Q: The target is a helix-turn-helix transcriptional regulator from Psychrobacter: MSNSSSIQSVHLKRIEHYVYLHLENPALTPAMVAAACHISVRYLHKLFAELPYSFSEWVKELRLKQANHILKTKSYVTIDEVAHRVGYGDQGYFSRIYKQHFGYTPRDTPSTSTSTSTSTSTR
The starting binder is a nanobody: QVQLQESGGGLVQAGGSLRLSCAASGSISNIDAMGWYRQAPGKQRELVAAISSGGSTNYANSVKGRFTISRDNAANTVYLQMNSLKPEDTAVYYCNVRQRITLSIHREYWGQGTQVTVSS

The two are predicted to dock like this:
């Protein structure tokens, strides 16, 4: 679990940037990212072999964390809307993986949008 | 800075069980992997088990089927259930926590270590 080499770091930065910009795209694949970053799919997977997670696991985590942020801070969005904004076309699937990751459903997400400041507890 | 609180070690007879836990606190955003390494006297530190925030697990061959790693992402706590313990499992077990800064940059934190002793 060491930091990446300077060449690997450049490619990982490009991958990270591209994925953040295209996170809403449900067709975001290793092939699409590799092509945009001018590397092979094999090399993309090699880069991720040095990490504790795969490309698909990383993208899933980014989407779920973005969804969690939206649900914590906005009261006007539907669950279906949130799923689509983070790249999922199936609300049922989204809700299932969301609950698996956070331990609560999208509907039951604790809100912070009404807090005025010092609500962050040390407990 | 990330603080680690380890617990669960001790002395147990062969065939017994122990459960280790390690809770991360402090600046805990993007803890993307947690796990344990162990080191017996005179030996190199070796991976025992690790789990990613997405639930992917990695086990040393010597513990597969006997040890189970799990993680509570909300509490940033990792658990190692150690069953069917053998004398060769005797070691200091170190919690290891990985914090992603970017895909290419991470920080690692190590616990102080917890002695596990398995008597025959």
């Amino acid at each position: 679990m060491s930091n990446s080499s300077s060449i690997q770091s450049v490619h990982l930065k490009r991958i990270e940037h591209y994925v953040y910009l295209h996170l809403e795209n449900p067709a975001l694949t290793p092939a699409m990212v590799a092509a945009a970053c001018h590397i092979s799919v094999r090399y993309l997977h090699k880069l991720f072999a040095e990490l504790p997670y795969s490309f698909s696991e990383w993208v899933k985590e980014l989407r779920l964390k973005q969804a969690n942020h939206i649900l914590k801070t906005k009261s006007y969005v539907t669950i279906d809307e949130v799923a689509h904004r983070v790249g999922y076309g199936d609300q049922g699937y989204f809700s299932r993986i969301y609950k698996q990751h956070f331990g609560y459903t999208p509907r039951d997400t604790p809100s912070t949008s009404t807090s005025t400041s010092t609500s962050t507890s040390t407990r | 800075q990330v603080q680690l609180q380890e617990s669960g070690g001790g002395l147990v007879q062969a065939g017994g069980s122990l459960r280790l836990s390690c809770a991360a606190s402090g600046s805990i955003s993007n803890i993307d992997a947690m796990g344990w390494y162990r080191q017996a006297p005179g030996k190199q530190r070796e991976l025992v088990a690790a789990i990613s925030s997405g639930g992917s697990t990695n086990y040393a061959n010597s513990v597969k089927g006997r040890f189970t790693i799990s993680r509570d992402n909300a509490a940033n706590t990792v658990y190692l259930q150690m069953n069917s313990l053998k004398p060769e499992d005797t070691a200091v077990y170190y919690c290891n926590v990985r914090q992603r800064i970017t895909l290419s940059i991470h920080r690692e934190y190590w616990g102080q270590g917890t002695q596990v002793t398995v008597s025959s």
Where do they meet?

A: Numbering each chain sequentially, the binder's CDR3 lies against a hydrophobic patch of target L12, F48, Y53 and W58, while CDR1 and CDR2 reach target E57, E61 and K65. All structures and shifts in binding here are computed, with no measurement to confirm them.

Q: What happens with D to L at binder position 32 and L to Y at 103?

A: D32 hydrogen-bonds to target Y53, and L103 sits in the hydrophobic patch. Predicted affinity falls sharply, and no reliable pose emerges. Tyrosine may be too bulky there, though the lost hydrogen bond could also matter.

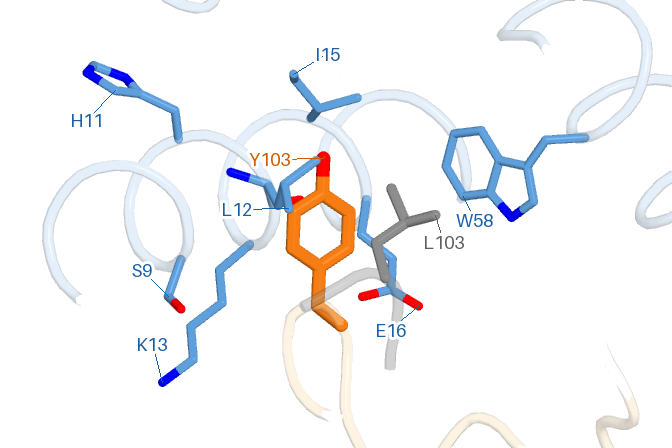
L to Y at 103, overlaid on the parent pose near target L12 and W58, with the old side chain gray, the new one orange and target residues blue. Here and below, any dashes link polar atoms that lie close in one sampled model; only those that persist from model to model count as bonds in the text.

Q: And S to I at 56 with S to G at 104?

A: S56 hydrogen-bonds to target E57; S104 rests against target S9 and L12 and pairs backbones with S4. The calculation strongly disfavors this variant and cannot place it. Isoleucine lacks the bonding hydroxyl, and glycine may loosen CDR3.

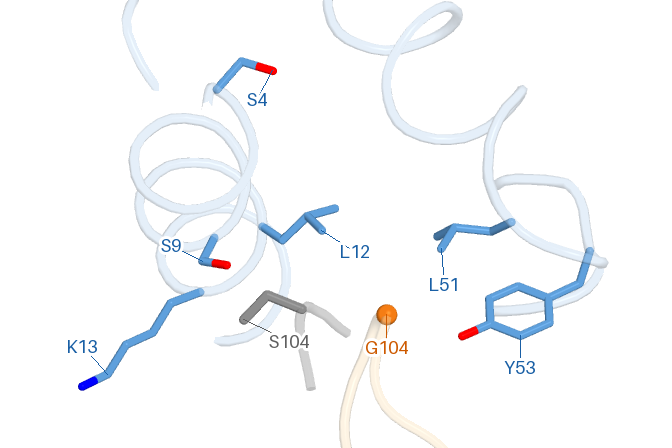
S to G at 104, near target S4, S9 and L12.

Q: What about R to K at 100 and S to D at 104?

A: R100 forms a salt bridge with target E61, and S104 adjoins target L12. Predicted affinity drops steeply, with the pose unresolved. Lysine might not match arginine's reach, or aspartate may sit poorly beside a nonpolar residue.

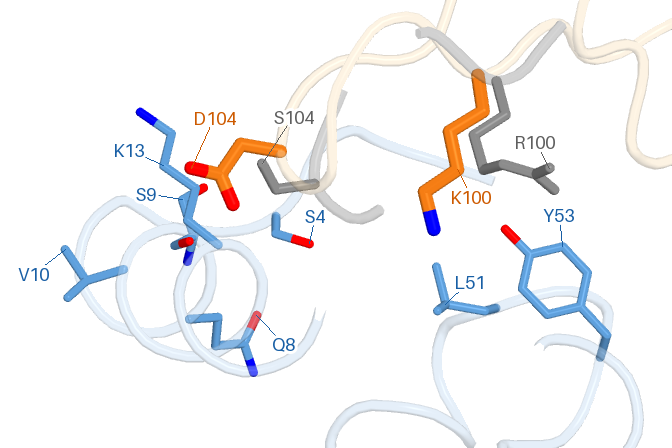
S to D at 104 and R to K at 100, overlaid on the parent pose near target S9 and Y53.

Q: S to A at 52, with S to R at 104?

A: S52 only grazes target P52, while S104 lies against the helix bearing target S9. This variant is heavily disfavored by the calculation and has no dependable pose. Arginine plausibly crowds that helix.

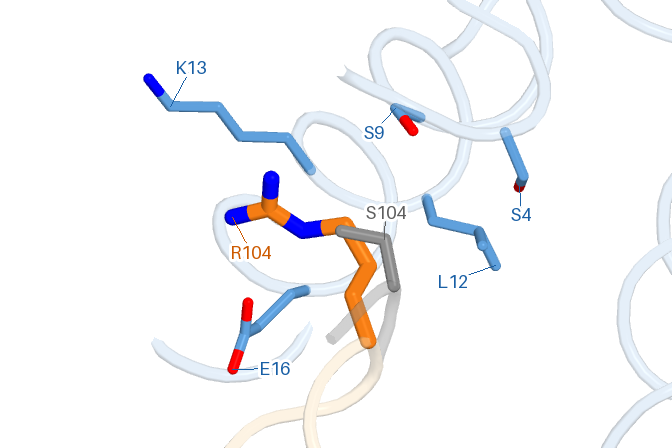
S to R at 104, near target S9, L12 and K13.

Q: How about N to D at 30 and S to A at 53?

A: N30 hydrogen-bonds to target K65, and S53 to target E61. Predicted affinity rises, making this the parent sequence for further replacements. D30 forms a salt bridge with K65, while A53 just brushes target E61 and H101. The charge pair probably outweighs losing the serine's bond and some contacts with target M1, although neither replacement is tested alone.

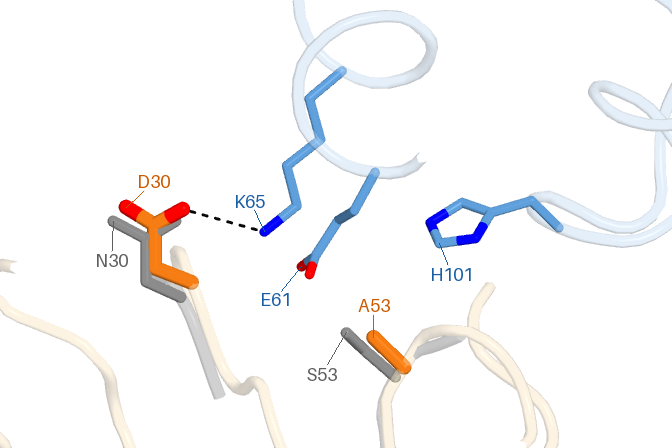
S to A at 53 and N to D at 30, with target E61, K65 and H101.

Q: What of D to Y at 32 and H to S at 106?

A: D32 bonds to target Y53, and H106 contacts target S2 and N3. Predicted affinity falls a long way. The pose shifts: Y32 lies against target P52 and Y53, but S106 finds no lasting partner, and binder A33, S56 and R98 lose contacts. Those losses may outweigh the new packing.

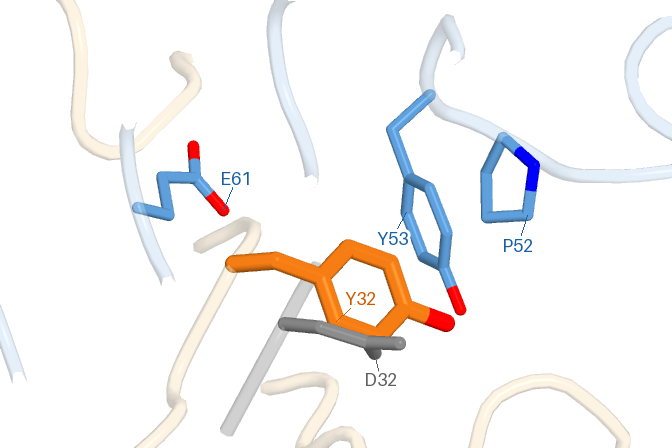
D to Y at 32, with target P52, Y53 and E61.

Q: A to K at 33 and L to D at 103?

A: A33 touches target P52, and L103 occupies the hydrophobic patch. The calculation disfavors the pair by a wide margin. In a different pose, K33 has no stable contact, and D103 gives up the leucine's packing while sitting near target E16, which likely repels it.

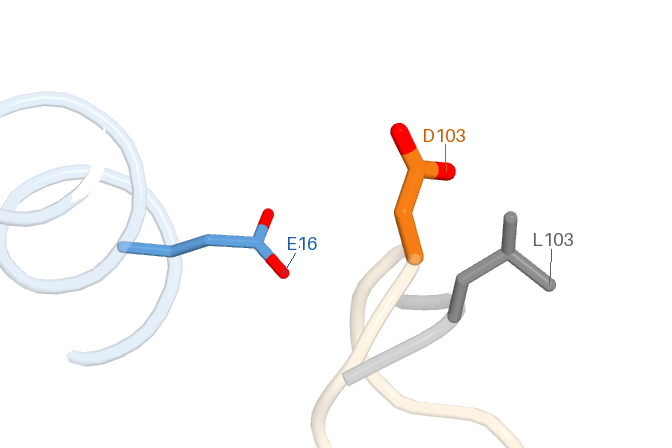
L to D at 103 beside target E16, with the old binder overlaid on the new pose.

Q: And D to N at 32 with S to F at 104?

A: D32 meets target Y53, and S104 meets target S9 and L12. There is a large fall in predicted affinity, and the placement is uncertain. The phenyl ring may need more room than the helix leaves.

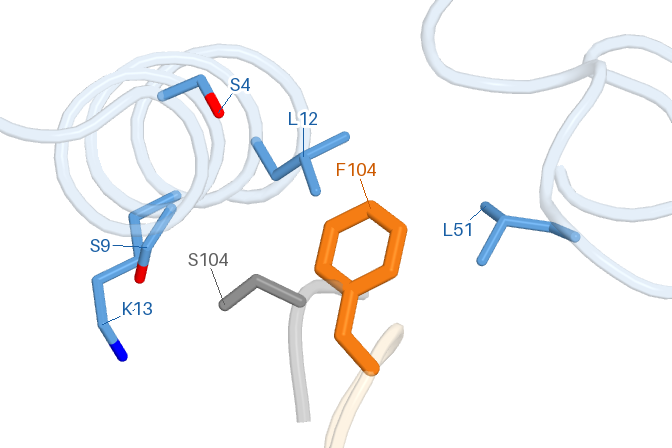
S to F at 104, near target S9, L12 and K13.

Q: What comes of R to K at 98 and L to I at 103?

A: R98 leans on target P52, and L103 nestles against target F48 and W58. Predicted affinity falls sharply, leaving no trustworthy pose. Both replacements preserve chemical character, so shape may matter, such as isoleucine branching closer to the backbone.

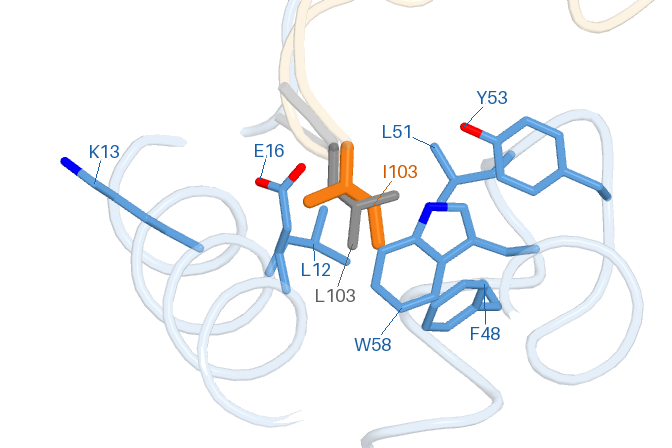
L to I at 103, among target L12, F48, Y53 and W58.

Q: R to I at 98 with L to M at 103?

A: The same contacts with target P52 and the patch are at stake. The calculation strongly disfavors this variant too, and settles on no pose. Flexible methionine may fit less snugly than leucine, but both variants also remove R98.

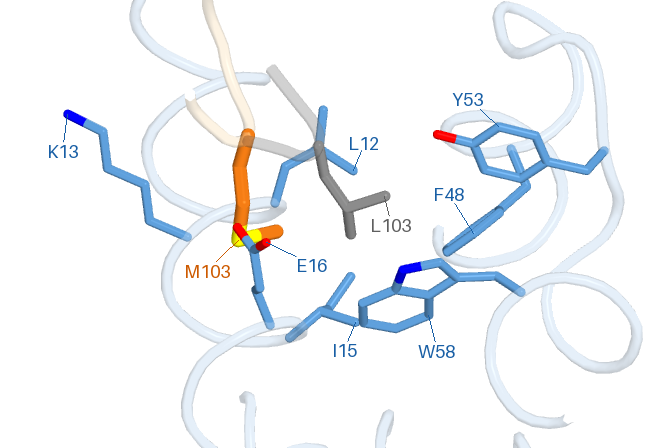
L to M at 103, overlaid on the parent pose near target F48 and W58.

Q: How about G to S at 54 and R to F at 100?

A: G54 skims target E57; R100 bonds to target Y53 and pairs with E61. Predicted affinity drops far, without a clear pose. Phenylalanine can make neither polar interaction, which is a likely cause.

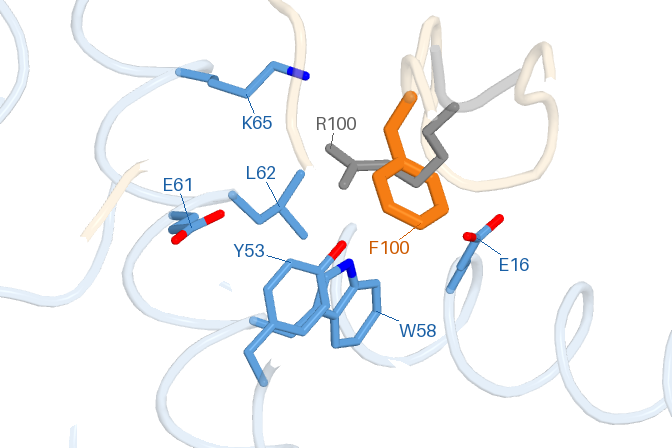
R to F at 100, near target Y53, W58 and E61.

Q: And D to Y at 32 with I to V at 105?

A: D32 hydrogen-bonds to target Y53, and I105 hardly reaches target N3. Predicted affinity rises greatly, and this becomes the parent sequence. In a shifted pose, Y32 packs against target P52 and Y53, and framework N73 gains contacts with target Q100 and F102. V105 has no persistent contact, and binder A33, S56 and R98 again lose theirs.

Ring packing plausibly helps. Since the earlier Y32 variant shares those losses, its result probably reflects removing H106, though V105 could contribute here.

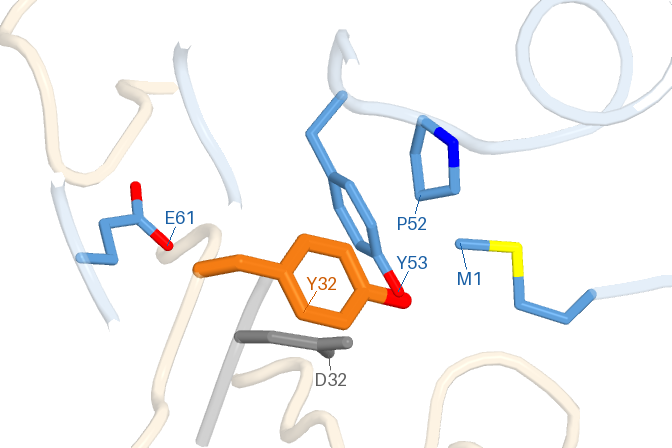
D to Y at 32, with target M1, P52 and Y53.

Q: What about D to N at 30 and H to F at 106?

A: D30 pairs with target K65, and H106 now hydrogen-bonds to target Y53. The variant is heavily disfavored by the calculation. The binder sits differently, with N30 grazing target P52 and Y53, and F106 holding no steady contact. Losing both polar anchors may explain the move.

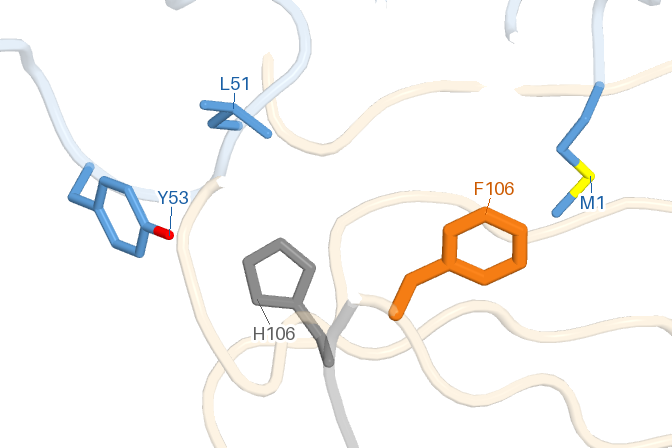
H to F at 106, with target M1, L51 and Y53.

Q: S to E at 29 and S to N at 104?

A: S29 lightly touches target K65, and S104 rests on target S9. The calculation favors this variant, which takes over as the parent sequence. E29 lies along target K65 and hydrogen-bonds to H69. N104 bonds to the side chain and backbone of target S9 and touches L12. Both longer polar side chains seem to reach partners that serine misses, so either may be responsible.

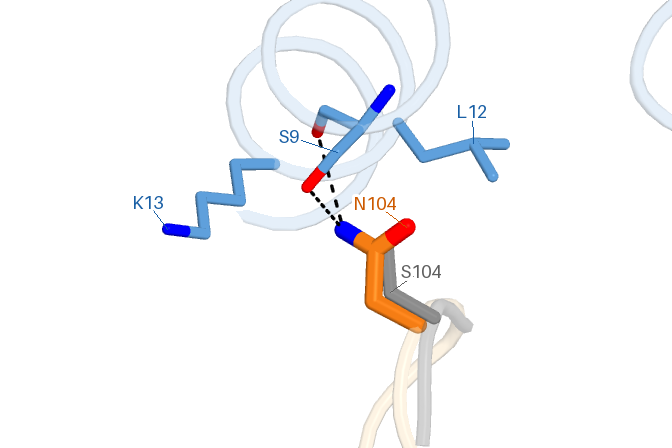
S to N at 104, with target S9, L12 and K13.

Q: And E to S at 29 with A to L at 53?

A: E29 engages target K65 and H69, while A53 scarcely meets target E61 and H101. Predicted affinity falls. L53 packs against that pair, but S29 keeps only a faint touch on K65. The added packing apparently fails to make up for the glutamate, or leucine itself suits those polar neighbors poorly.

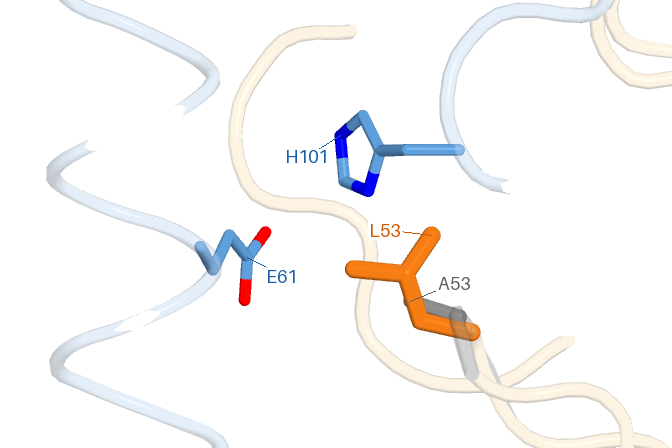
A to L at 53, with target E61 and H101.

Q: What of E to D at 29 and D to I at 30?

A: Both original acids contact target K65, and E29 also bonds to target H69. Predicted affinity falls steeply, with no credible pose. Isoleucine cannot form the salt bridge, and aspartate may be too short for H69.

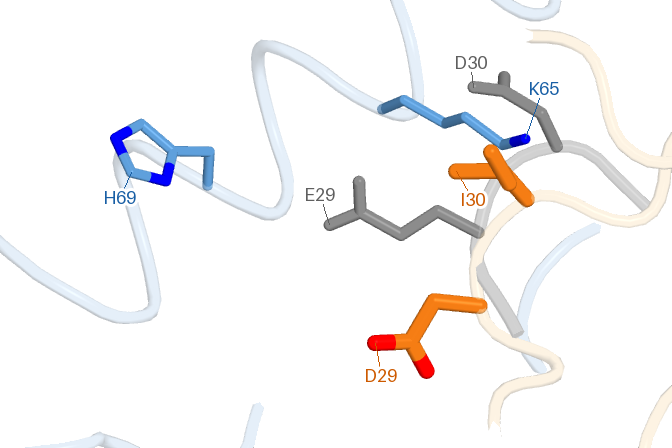
E to D at 29 and D to I at 30, with target K65 and H69.

Q: L to H at 103 and H to V at 106?

A: L103 fills the hydrophobic patch, and H106 bonds to target Y53. The calculation strongly disfavors the pair and leaves the pose undetermined. Histidine is probably too polar for the patch, and valine cannot supply the bond.

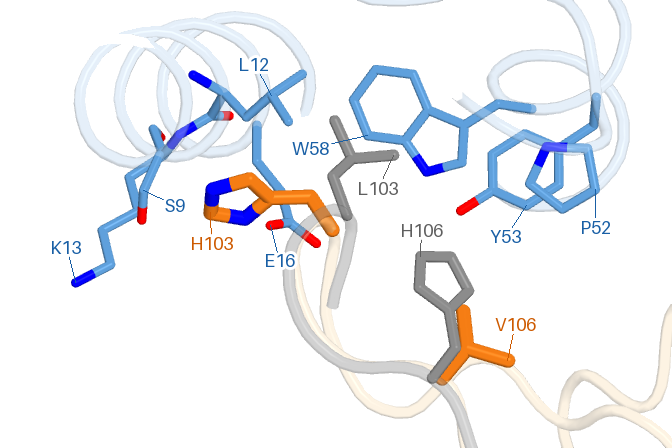
L to H at 103 and H to V at 106, overlaid on the parent pose near target L12, Y53 and W58.

Q: How about G to R at 54 and L to Y at 103?

A: G54 brushes target E61, and L103 holds its place in the patch. Predicted affinity falls sharply, and the binder cannot be placed reliably. Both Y103 variants fare poorly, suggesting crowding, though replacing glycine might also strain CDR2.

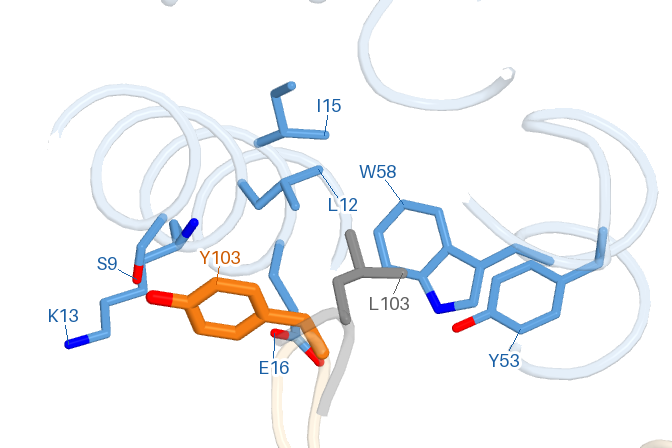
L to Y at 103, overlaid on the parent pose near target L12, Y53 and W58.

Q: Which design comes out best overall?

A: The one carrying E29, D30, Y32, A53, N104 and V105: QVQLQESGGGLVQAGGSLRLSCAASGSIEDIYAMGWYRQAPGKQRELVAAISAGGSTNYANSVKGRFTISRDNAANTVYLQMNSLKPEDTAVYYCNVRQRITLNVHREYWGQGTQVTVSS
Its predicted affinity is far above the starting binder's, and its interface is modelled with confidence.

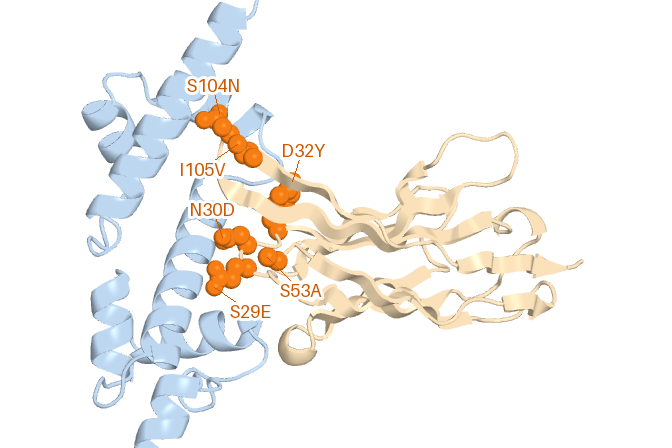
The final complex, with the target pale blue, the binder pale orange and side chains that differ from the start as orange spheres.

Q: What does this target want from a binder?

A: The predictions favor leucine at 103 in the hydrophobic patch, with a compact hydrogen-bonding residue such as asparagine at 104 facing target S9. Around target Y53, they favor tyrosine at 32, histidine at 106 and arginine at 100, which also pairs with target E61. Glutamate at 29 and aspartate at 30 suit target H69 and K65, while framework N73 and A74 bond to the target backbone from Q100 to F102.

The calculation disfavors variants that replace L103, put glycine, a charge or a large ring at 104, or remove those polar anchors. Because replacements come in pairs, each single-position preference remains an inference.